# Fitting a helical minibinder to an ANTAR domain protein

How does a small protein cover a surface that is both greasy and charged? The target, an ANTAR domain-containing protein from Methylobacterium, offers helices rich in leucine and alanine, interspersed with polar side chains. A binder must bury the nonpolar patches without stranding charges away from water.

Target sequence: MARRQDETVTADKIAQVQRLSSALAARVRYAQMVRGPILPAQVDALLAAAMLLQEHGVPWPSLVEQVLHDLAQDLEHPEPSAAAEP

Starting binder, 92 residues: SSSSSDNEKLLKRLRKARKRLYSSGEYSSGELSPEEALFIFELLSIVVDLFSEFLGPDSEIVKRAKKILKRFIKNNPDIFEEGRDYARRNFQ

Modelled complex:
């Protein structure tokens, strides 16, 4: 009986995070595809949303997962700018 | 198929790589549209609210989320009368 409406509010907010992060991921994916700018605020927001969903044991939207994987690959494996050989 | 453990590893990789994103300059040449800035603000606000309610104010995750939101509001003052009010109420 000590339950407040925090479960309903939490579920509603989590669903909203899933929706908004998926929309943000779509914008970032478009930027990746056209080699446009990806802004730090977009990455920060996606990371924060993904961390929240992970903390609550809620699955990431498919597009969020895809975009985060692509970002990690690009940032960890920077392309050599020249035909540099060892 | 995807596992929670794989997601956690991906998040750690991205947090480390994010520093490169800020320092490279190649990812900072665009602008947020007013529409995108507003929905990023809404998303970050909800994330901060949820983290604060369930993890407590001293959690590293909460502190990081608040710092991200505070920085976002600070960098977009012309678009956000509501963001400035939120920051005043929550970040002093």
């Amino acid at each position: 009986m000590a339950r407040r409406q925090d479960e309903t509010v939490t579920a509603d907010k989590i669903a909203q995070v899933q929706r908004l992060s998926s929309a943000l991921a779509a914008r970032v994916r478009y930027a990746q595809m056209v080699r446009g700018p990806i802004l730090p605020a977009q990455v920060d927001a996606l990371l924060a949303a993904a961390m929240l969903l992970q903390e609550h044991g809620v699955p990431w939207p498919s597009l969020v997962e895809q975009v985060l994987h692509d970002l990690a690959q690009d940032l960890e494996h920077p392309e050599p700018s020249a035909a540099a050989e060892p | 198929s995807s596992s929670s453990s794989d997601n956690e590893k991906l998040l750690k990789r991205l947090r480390k790589a994010r520093k490169r994103l800020y320092s490279s300059g190649e990812y900072s040449s665009g602008e947020l549209s007013p529409e995108e800035a507003l929905f990023i603000f809404e998303l970050l606000s909800i994330v901060v609210d949820l983290f604060s309610e369930f993890l407590g104010p001293d959690s590293e995750i909460v502190k990081r989320a608040k710092k991200i939101l505070k920085r976002f509001i600070k960098n977009n003052p012309d678009i956000f009368e509501e963001g400035r009010d939120y920051a005043r109420r929550n970040f002093q």

All structures and outcomes here are computed, and no experiment backs them. Each variant is compared with the parent, the best design so far, and only an improvement replaces it. Substitutions come in pairs, so explanations are inferences.

## Along the first two helices

What happens to binding with leucine 11 to isoleucine and tyrosine 27 to phenylalanine? The leucine rests on target Ala50, Met51, Gln54 and Trp60, the tyrosine on target Ile38 and Leu75.

Result: Predicted binding is roughly unchanged. Ile11 gives up only target Ala50, while Phe27 loses both partners, suggesting that these contacts are dispensable.

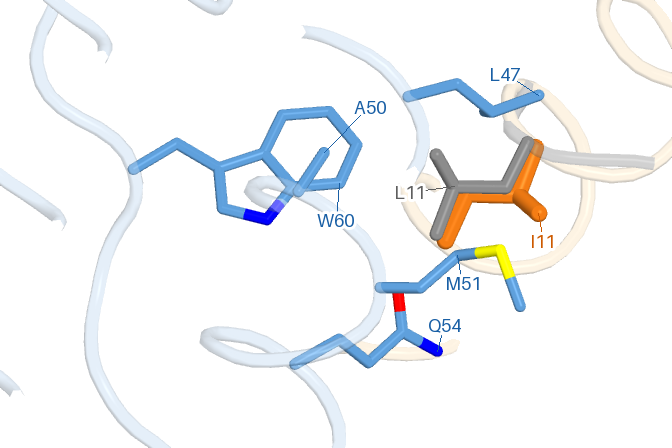
Leucine 11 to isoleucine near target Met51, Gln54 and Trp60, with the old side chain gray, the new orange and target residues blue. Only one of the repeated predictions is pictured each time, with dashes for its possible hydrogen bonds; the text counts only contacts that most of the models share.

Suppose we have glutamate 36 to glycine and glutamate 53 to lysine. The first touches target Arg27 and hydrogen-bonds to Gln42; the second pairs with target Lys13. Is this a poorer binder?

Result: No, it is modelled as about equal. Gly36 has no lasting contact, but Lys53 finds target Asp6 and Thr10, perhaps compensating.

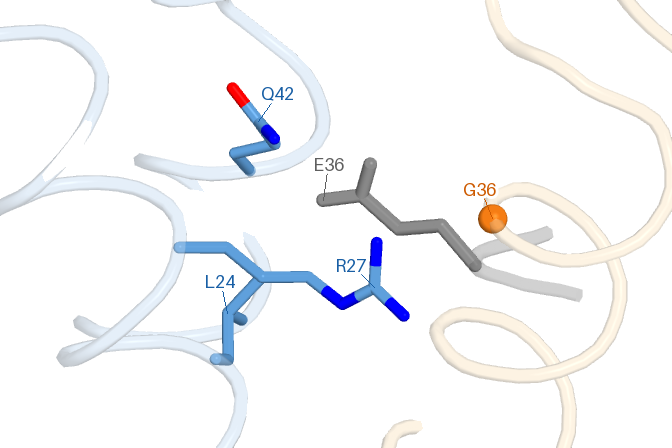
Glutamate 36 to glycine near target Arg27 and Gln42.

Are leucine 43 to histidine and leucine 44 to serine likely to hurt? Binder Leu43 lies against target Val17, Leu20 and Ala49, and Leu44 against target Ala45.

Result: Yes, predicted binding is far weaker. His43 shifts to target Leu20 and Leu24, and Ser44 loses contact. Polar groups probably suit this nonpolar patch poorly.

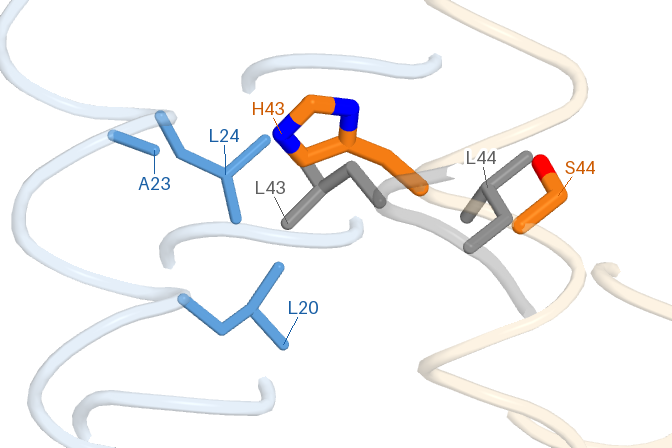
Leucine 43 to histidine and leucine 44 to serine near target Leu20 and Leu24, with the old binder overlaid on the new pose.

What follows from glycine 30 to isoleucine and isoleucine 40 to phenylalanine? The loop glycine grazes target Leu39; the isoleucine meets target Leu24 and Gln42.

Result: Computed binding falls sharply. Ile30 settles on target Leu39 and Phe40 adds Ala41, but polar links to target Gln42 and Lys13 disappear. Either the ring crowds the interface or the loop needs glycine's flexibility.

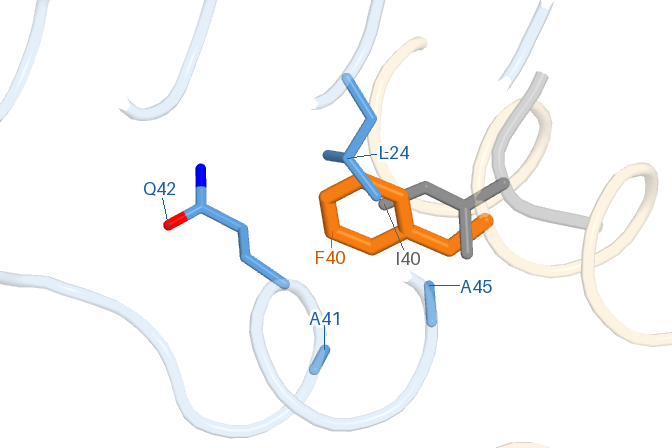
Isoleucine 40 to phenylalanine near target Leu24, Ala41 and Gln42.

Suppose arginine 13 to tyrosine removes a salt bridge to target Glu76, and phenylalanine 51 to alanine removes a ring from target Met51, Leu52 and Glu55. Does binding suffer?

Result: No, the prediction stays about level. Tyr13 lies on target Ala72 and Leu75, while Ala51 hardly reaches the target. Binder Ile61 and Arg64 pick up target Glu55 and Met51, possibly replacing the ring.

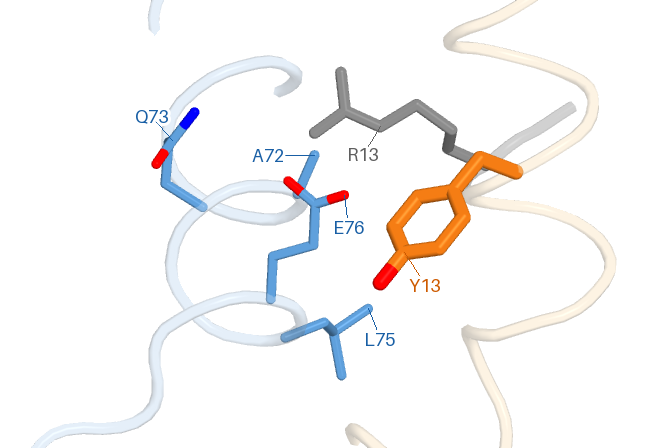
Arginine 13 to tyrosine near target Ala72, Leu75 and Glu76.

## Around the target's Trp60 and Leu68

Would asparagine 7 to lysine and phenylalanine 54 to serine harm the interaction? The asparagine touches target Trp60, and the phenylalanine only brushes target His56.

Result: No, they are predicted to help, and this variant becomes the parent. Lys7 contacts both target Gln54 and Trp60, while Ser54 stays peripheral. Lysine's reach may help, as may removing a little-used greasy ring.

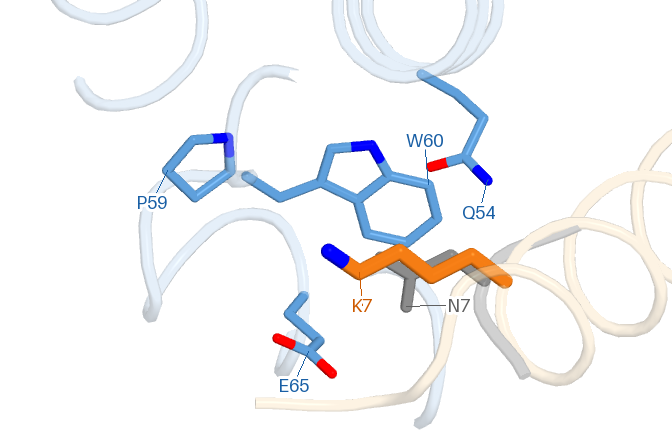
Asparagine 7 to lysine near target Gln54 and Trp60.

What happens with leucine 14 to glutamine and leucine 50 to lysine? The first sits among target Leu47, Leu68, Leu71 and Ala72, the second against target Thr10, Lys13, Ile14 and Leu52.

Result: Modelled binding weakens. Gln14 hydrogen-bonds to the target's Leu68 backbone but loses Leu71; Lys50 loses target Ile14. One hydrogen bond probably cannot repay lost nonpolar packing and a positive charge beside target Lys13.

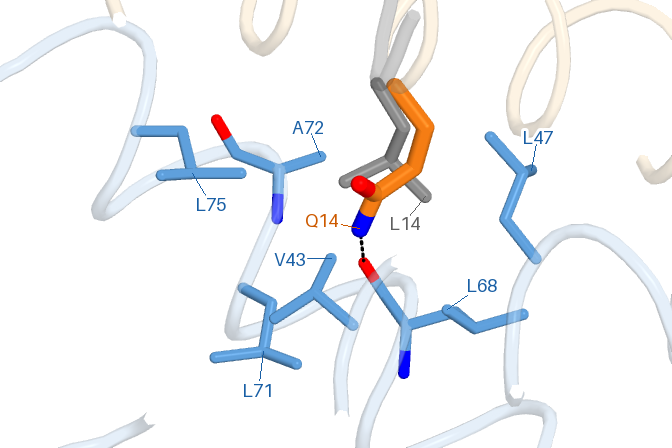
Leucine 14 to glutamine near target Leu47, Leu68 and Leu71.

Suppose instead we make leucine 14 to methionine in that pocket, with glutamate 53 to aspartate at the salt bridge to target Lys13. Is the binder poorer?

Result: No, it is expected to bind much as before. Flexible, nonpolar Met14 keeps all four partners. The shorter Asp53 loses the bridge, apparently at little cost.

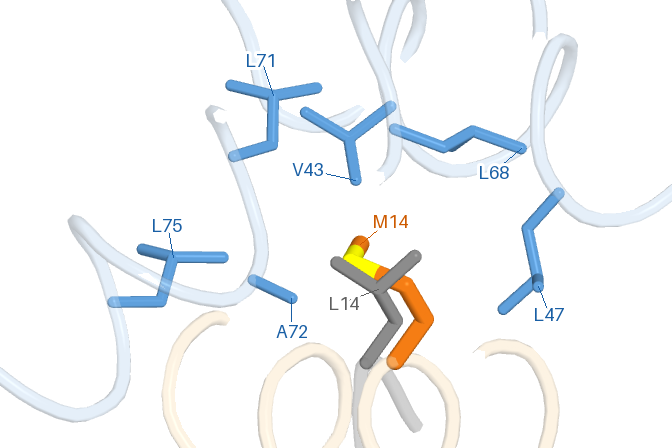
Leucine 14 to methionine near target Leu47, Leu68, Leu71 and Ala72.

## The loop and the helix faces

Are glutamate 31 to tryptophan and phenylalanine 51 to tryptophan likely to hurt? The glutamate skims target Leu39; the phenylalanine covers target Met51, Leu52 and Glu55.

Result: Yes, predicted binding declines. Trp31 finds no stable partner. Trp51 adds target Ala48 and a hydrogen bond to Glu55, but binder Leu50 loses target Ile14, so the larger ring may displace its neighbor.

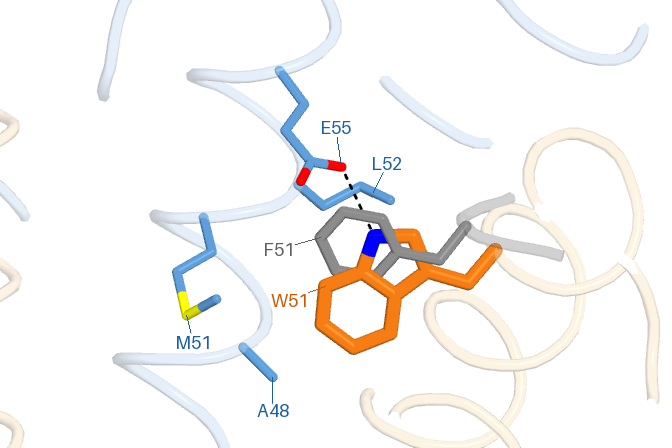
Phenylalanine 51 to tryptophan near target Ala48, Met51, Leu52 and Glu55.

What do serine 1 to threonine and leucine 21 to tyrosine do? The serine is in faint contact with target Glu65, and the leucine leans on target Leu75.

Result: Very little, by prediction. Thr1 remains marginal, and Tyr21 keeps target Leu75 while adding Pro78. This edge seems to have room for a ring without rewarding it.

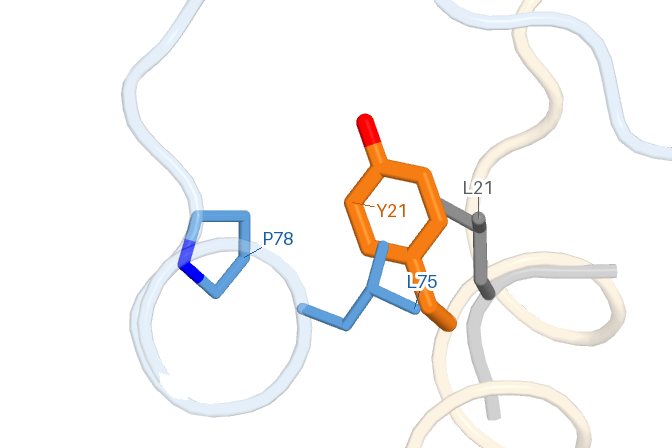
Leucine 21 to tyrosine near target Leu75 and Pro78.

Suppose we introduce leucine 10 to lysine and glutamate 26 to aspartate. The leucine nestles against target Trp60, Leu68 and His69; the glutamate grazes target Pro40. Does binding weaken?

Result: Yes, in the model it does. Lys10 hydrogen-bonds to target His69 and touches Ala72 but abandons Trp60 and Leu68. Since Asp26 stays marginal, that lost packing is the likelier cause.

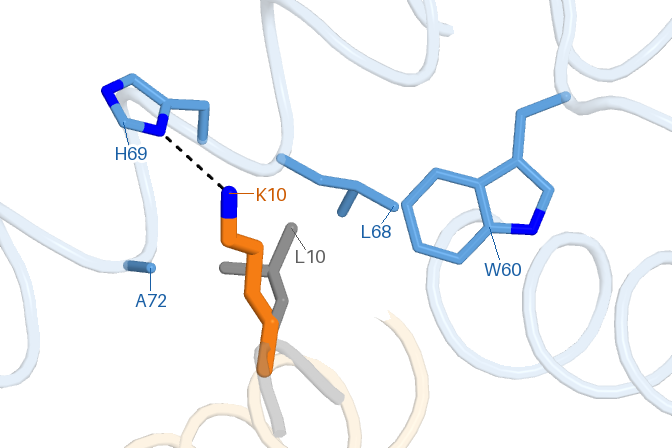
Leucine 10 to lysine near target Trp60, Leu68, His69 and Ala72.

Would valine 47 to isoleucine and isoleucine 68 to leucine hurt? The valine contacts target Val17, Ala48, Ala49 and Leu52; the isoleucine just reaches target Asp44.

Result: No, predicted binding holds about steady. Ile47 loses target Val17, while binder Leu68 sits more firmly on target Asp44. Both keep their nonpolar character, which may suffice.

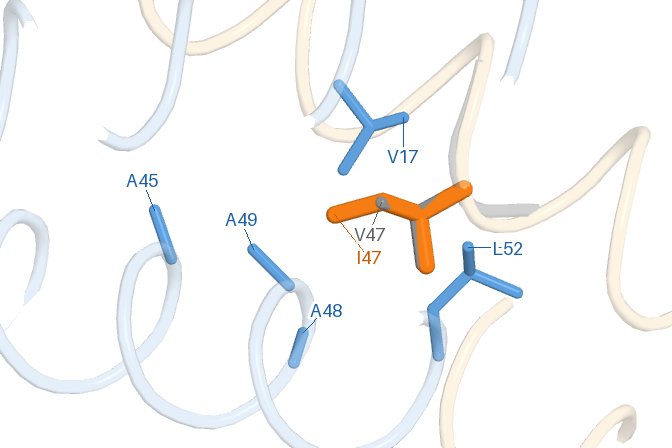
Valine 47 to isoleucine near target Val17, Ala48, Ala49 and Leu52.

## Nonpolar contacts across the three helices

What happens when leucine 14 to methionine joins phenylalanine 51 to leucine? The old residues occupy the target's Leu68 pocket and its Met51, Leu52 and Glu55 patch, respectively.

Result: Predicted binding improves, making this the parent. Met14 keeps target Leu68, Leu71 and Ala72, Leu51 keeps target Leu52 and Glu55, and binder Glu8 gains a hydrogen bond to target Gln54. The smaller Leu51 may let the helices settle. Methionine brought no gain in its earlier pairing, but neither substitution appears alone.

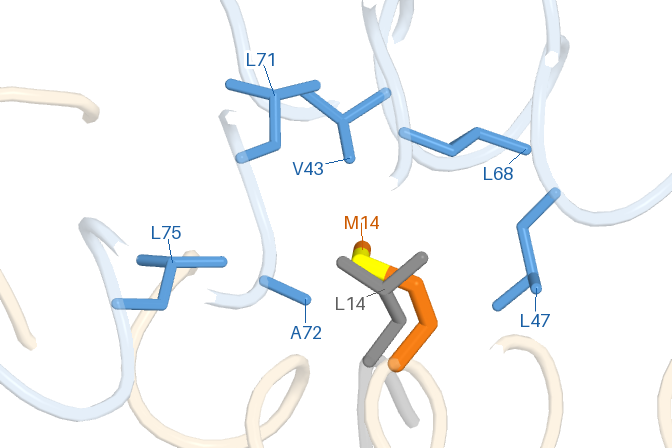
Leucine 14 to methionine near target Leu68, Leu71 and Ala72.

Suppose we add phenylalanine 39 to glutamate and asparagine 75 to glutamine. The ring lies on target Leu20 and Leu24; the asparagine has no regular partner. Is this a poorer binder?

Result: No, it is computed to be about as good. Glu39 trades target Leu24 for a salt bridge with Arg27, plausibly an even exchange. Gln75 remains unengaged.

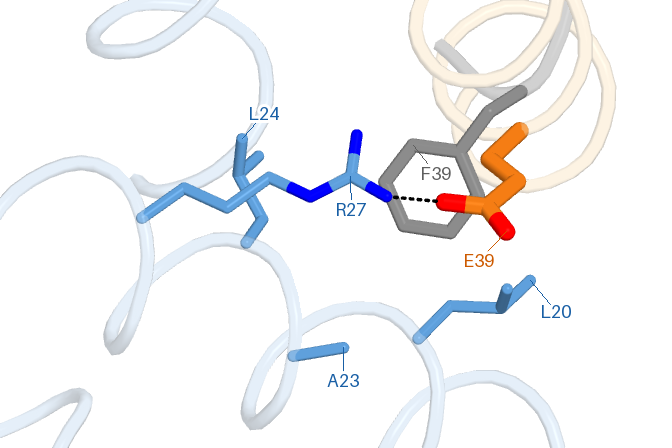
Phenylalanine 39 to glutamate near target Leu20, Leu24 and Arg27.

Are leucine 10 to tyrosine and glycine 30 to lysine likely to hurt? Again, the leucine meets target Trp60, Leu68 and His69, and the glycine brushes target Leu39.

Result: Yes, predicted binding drops steeply. Tyr10 keeps those partners and adds hydrogen bonds to the target backbone, yet binder Ser4 and Glu8 lose theirs to target Gln54. Lys30 contacts nothing consistently. The ring may shift the first helix, although both variants replacing Gly30 fare badly, which also implicates the loop.

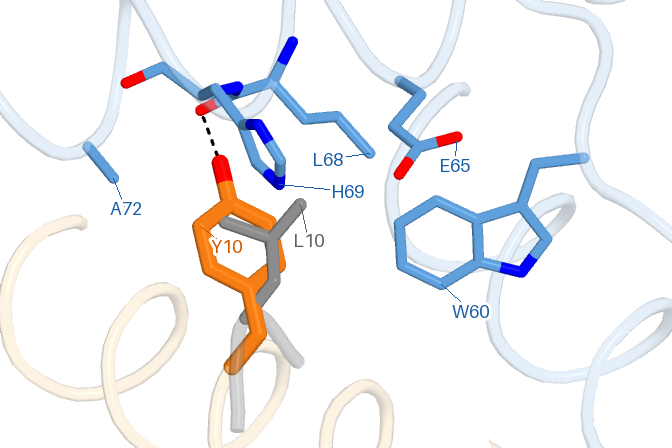
Leucine 10 to tyrosine near target Trp60, Leu68 and His69.

What happens with serine 1 to aspartate and phenylalanine 72 to valine? The serine scarcely touches target Glu65, while the ring covers target Ala41.

Result: Binding is predicted to weaken. Asp1 makes no steady contact, and Val72 hardly reaches target Ala41. Lost cover could explain this, as could repulsion from target Glu65.

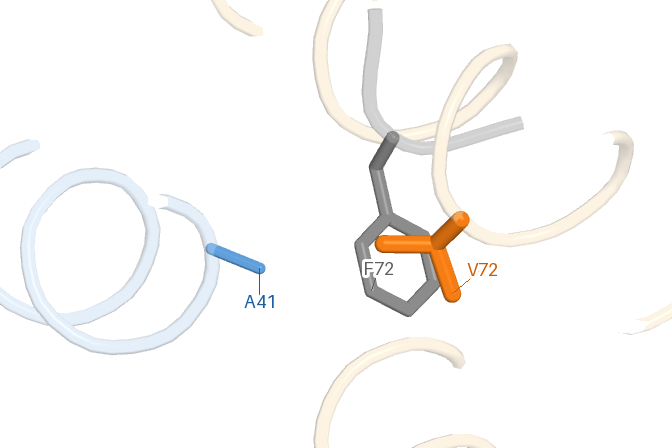
Phenylalanine 72 to valine near target Ala41.

## The whole interface

The best design carries asparagine 7 to lysine, leucine 14 to methionine, phenylalanine 51 to leucine and phenylalanine 54 to serine. Its interface is confidently modelled, and it is predicted to bind better than the starting design.

Final sequence: SSSSSDKEKLLKRMRKARKRLYSSGEYSSGELSPEEALFIFELLSIVVDLLSESLGPDSEIVKRAKKILKRFIKNNPDIFEEGRDYARRNFQ

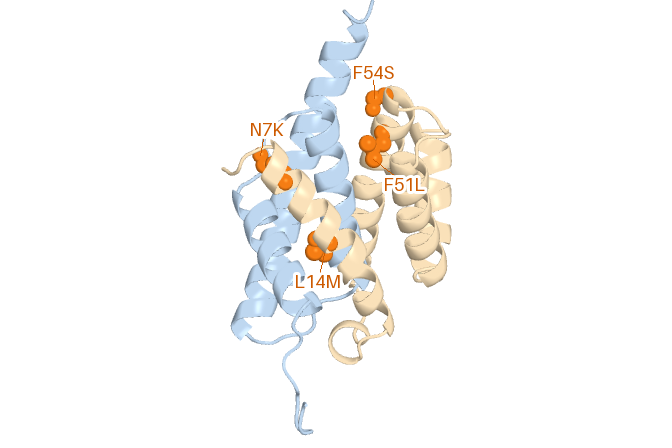
The final complex, with the target pale blue, the binder pale orange and the changed side chains as orange spheres.

So what does this target want? The predictions favor nonpolar side chains of moderate size at the core: leucine at binder position 10 against target Trp60, and leucine or methionine at 14 against target Leu68. On the second helix they favor Ile40, leucines at 43, 44, 50 and 51, and valine or isoleucine at 47. Binder Lys7, paired with Ser54, is favored too, as is keeping Gly30, Phe72 and the hydrogen bonds to target Gln54. The salt bridges at the rim appear exchangeable.

The predictions argue against polar side chains in the core and larger rings at binder positions 10, 40 and 51, even when these add contacts, though each warning rests on paired substitutions.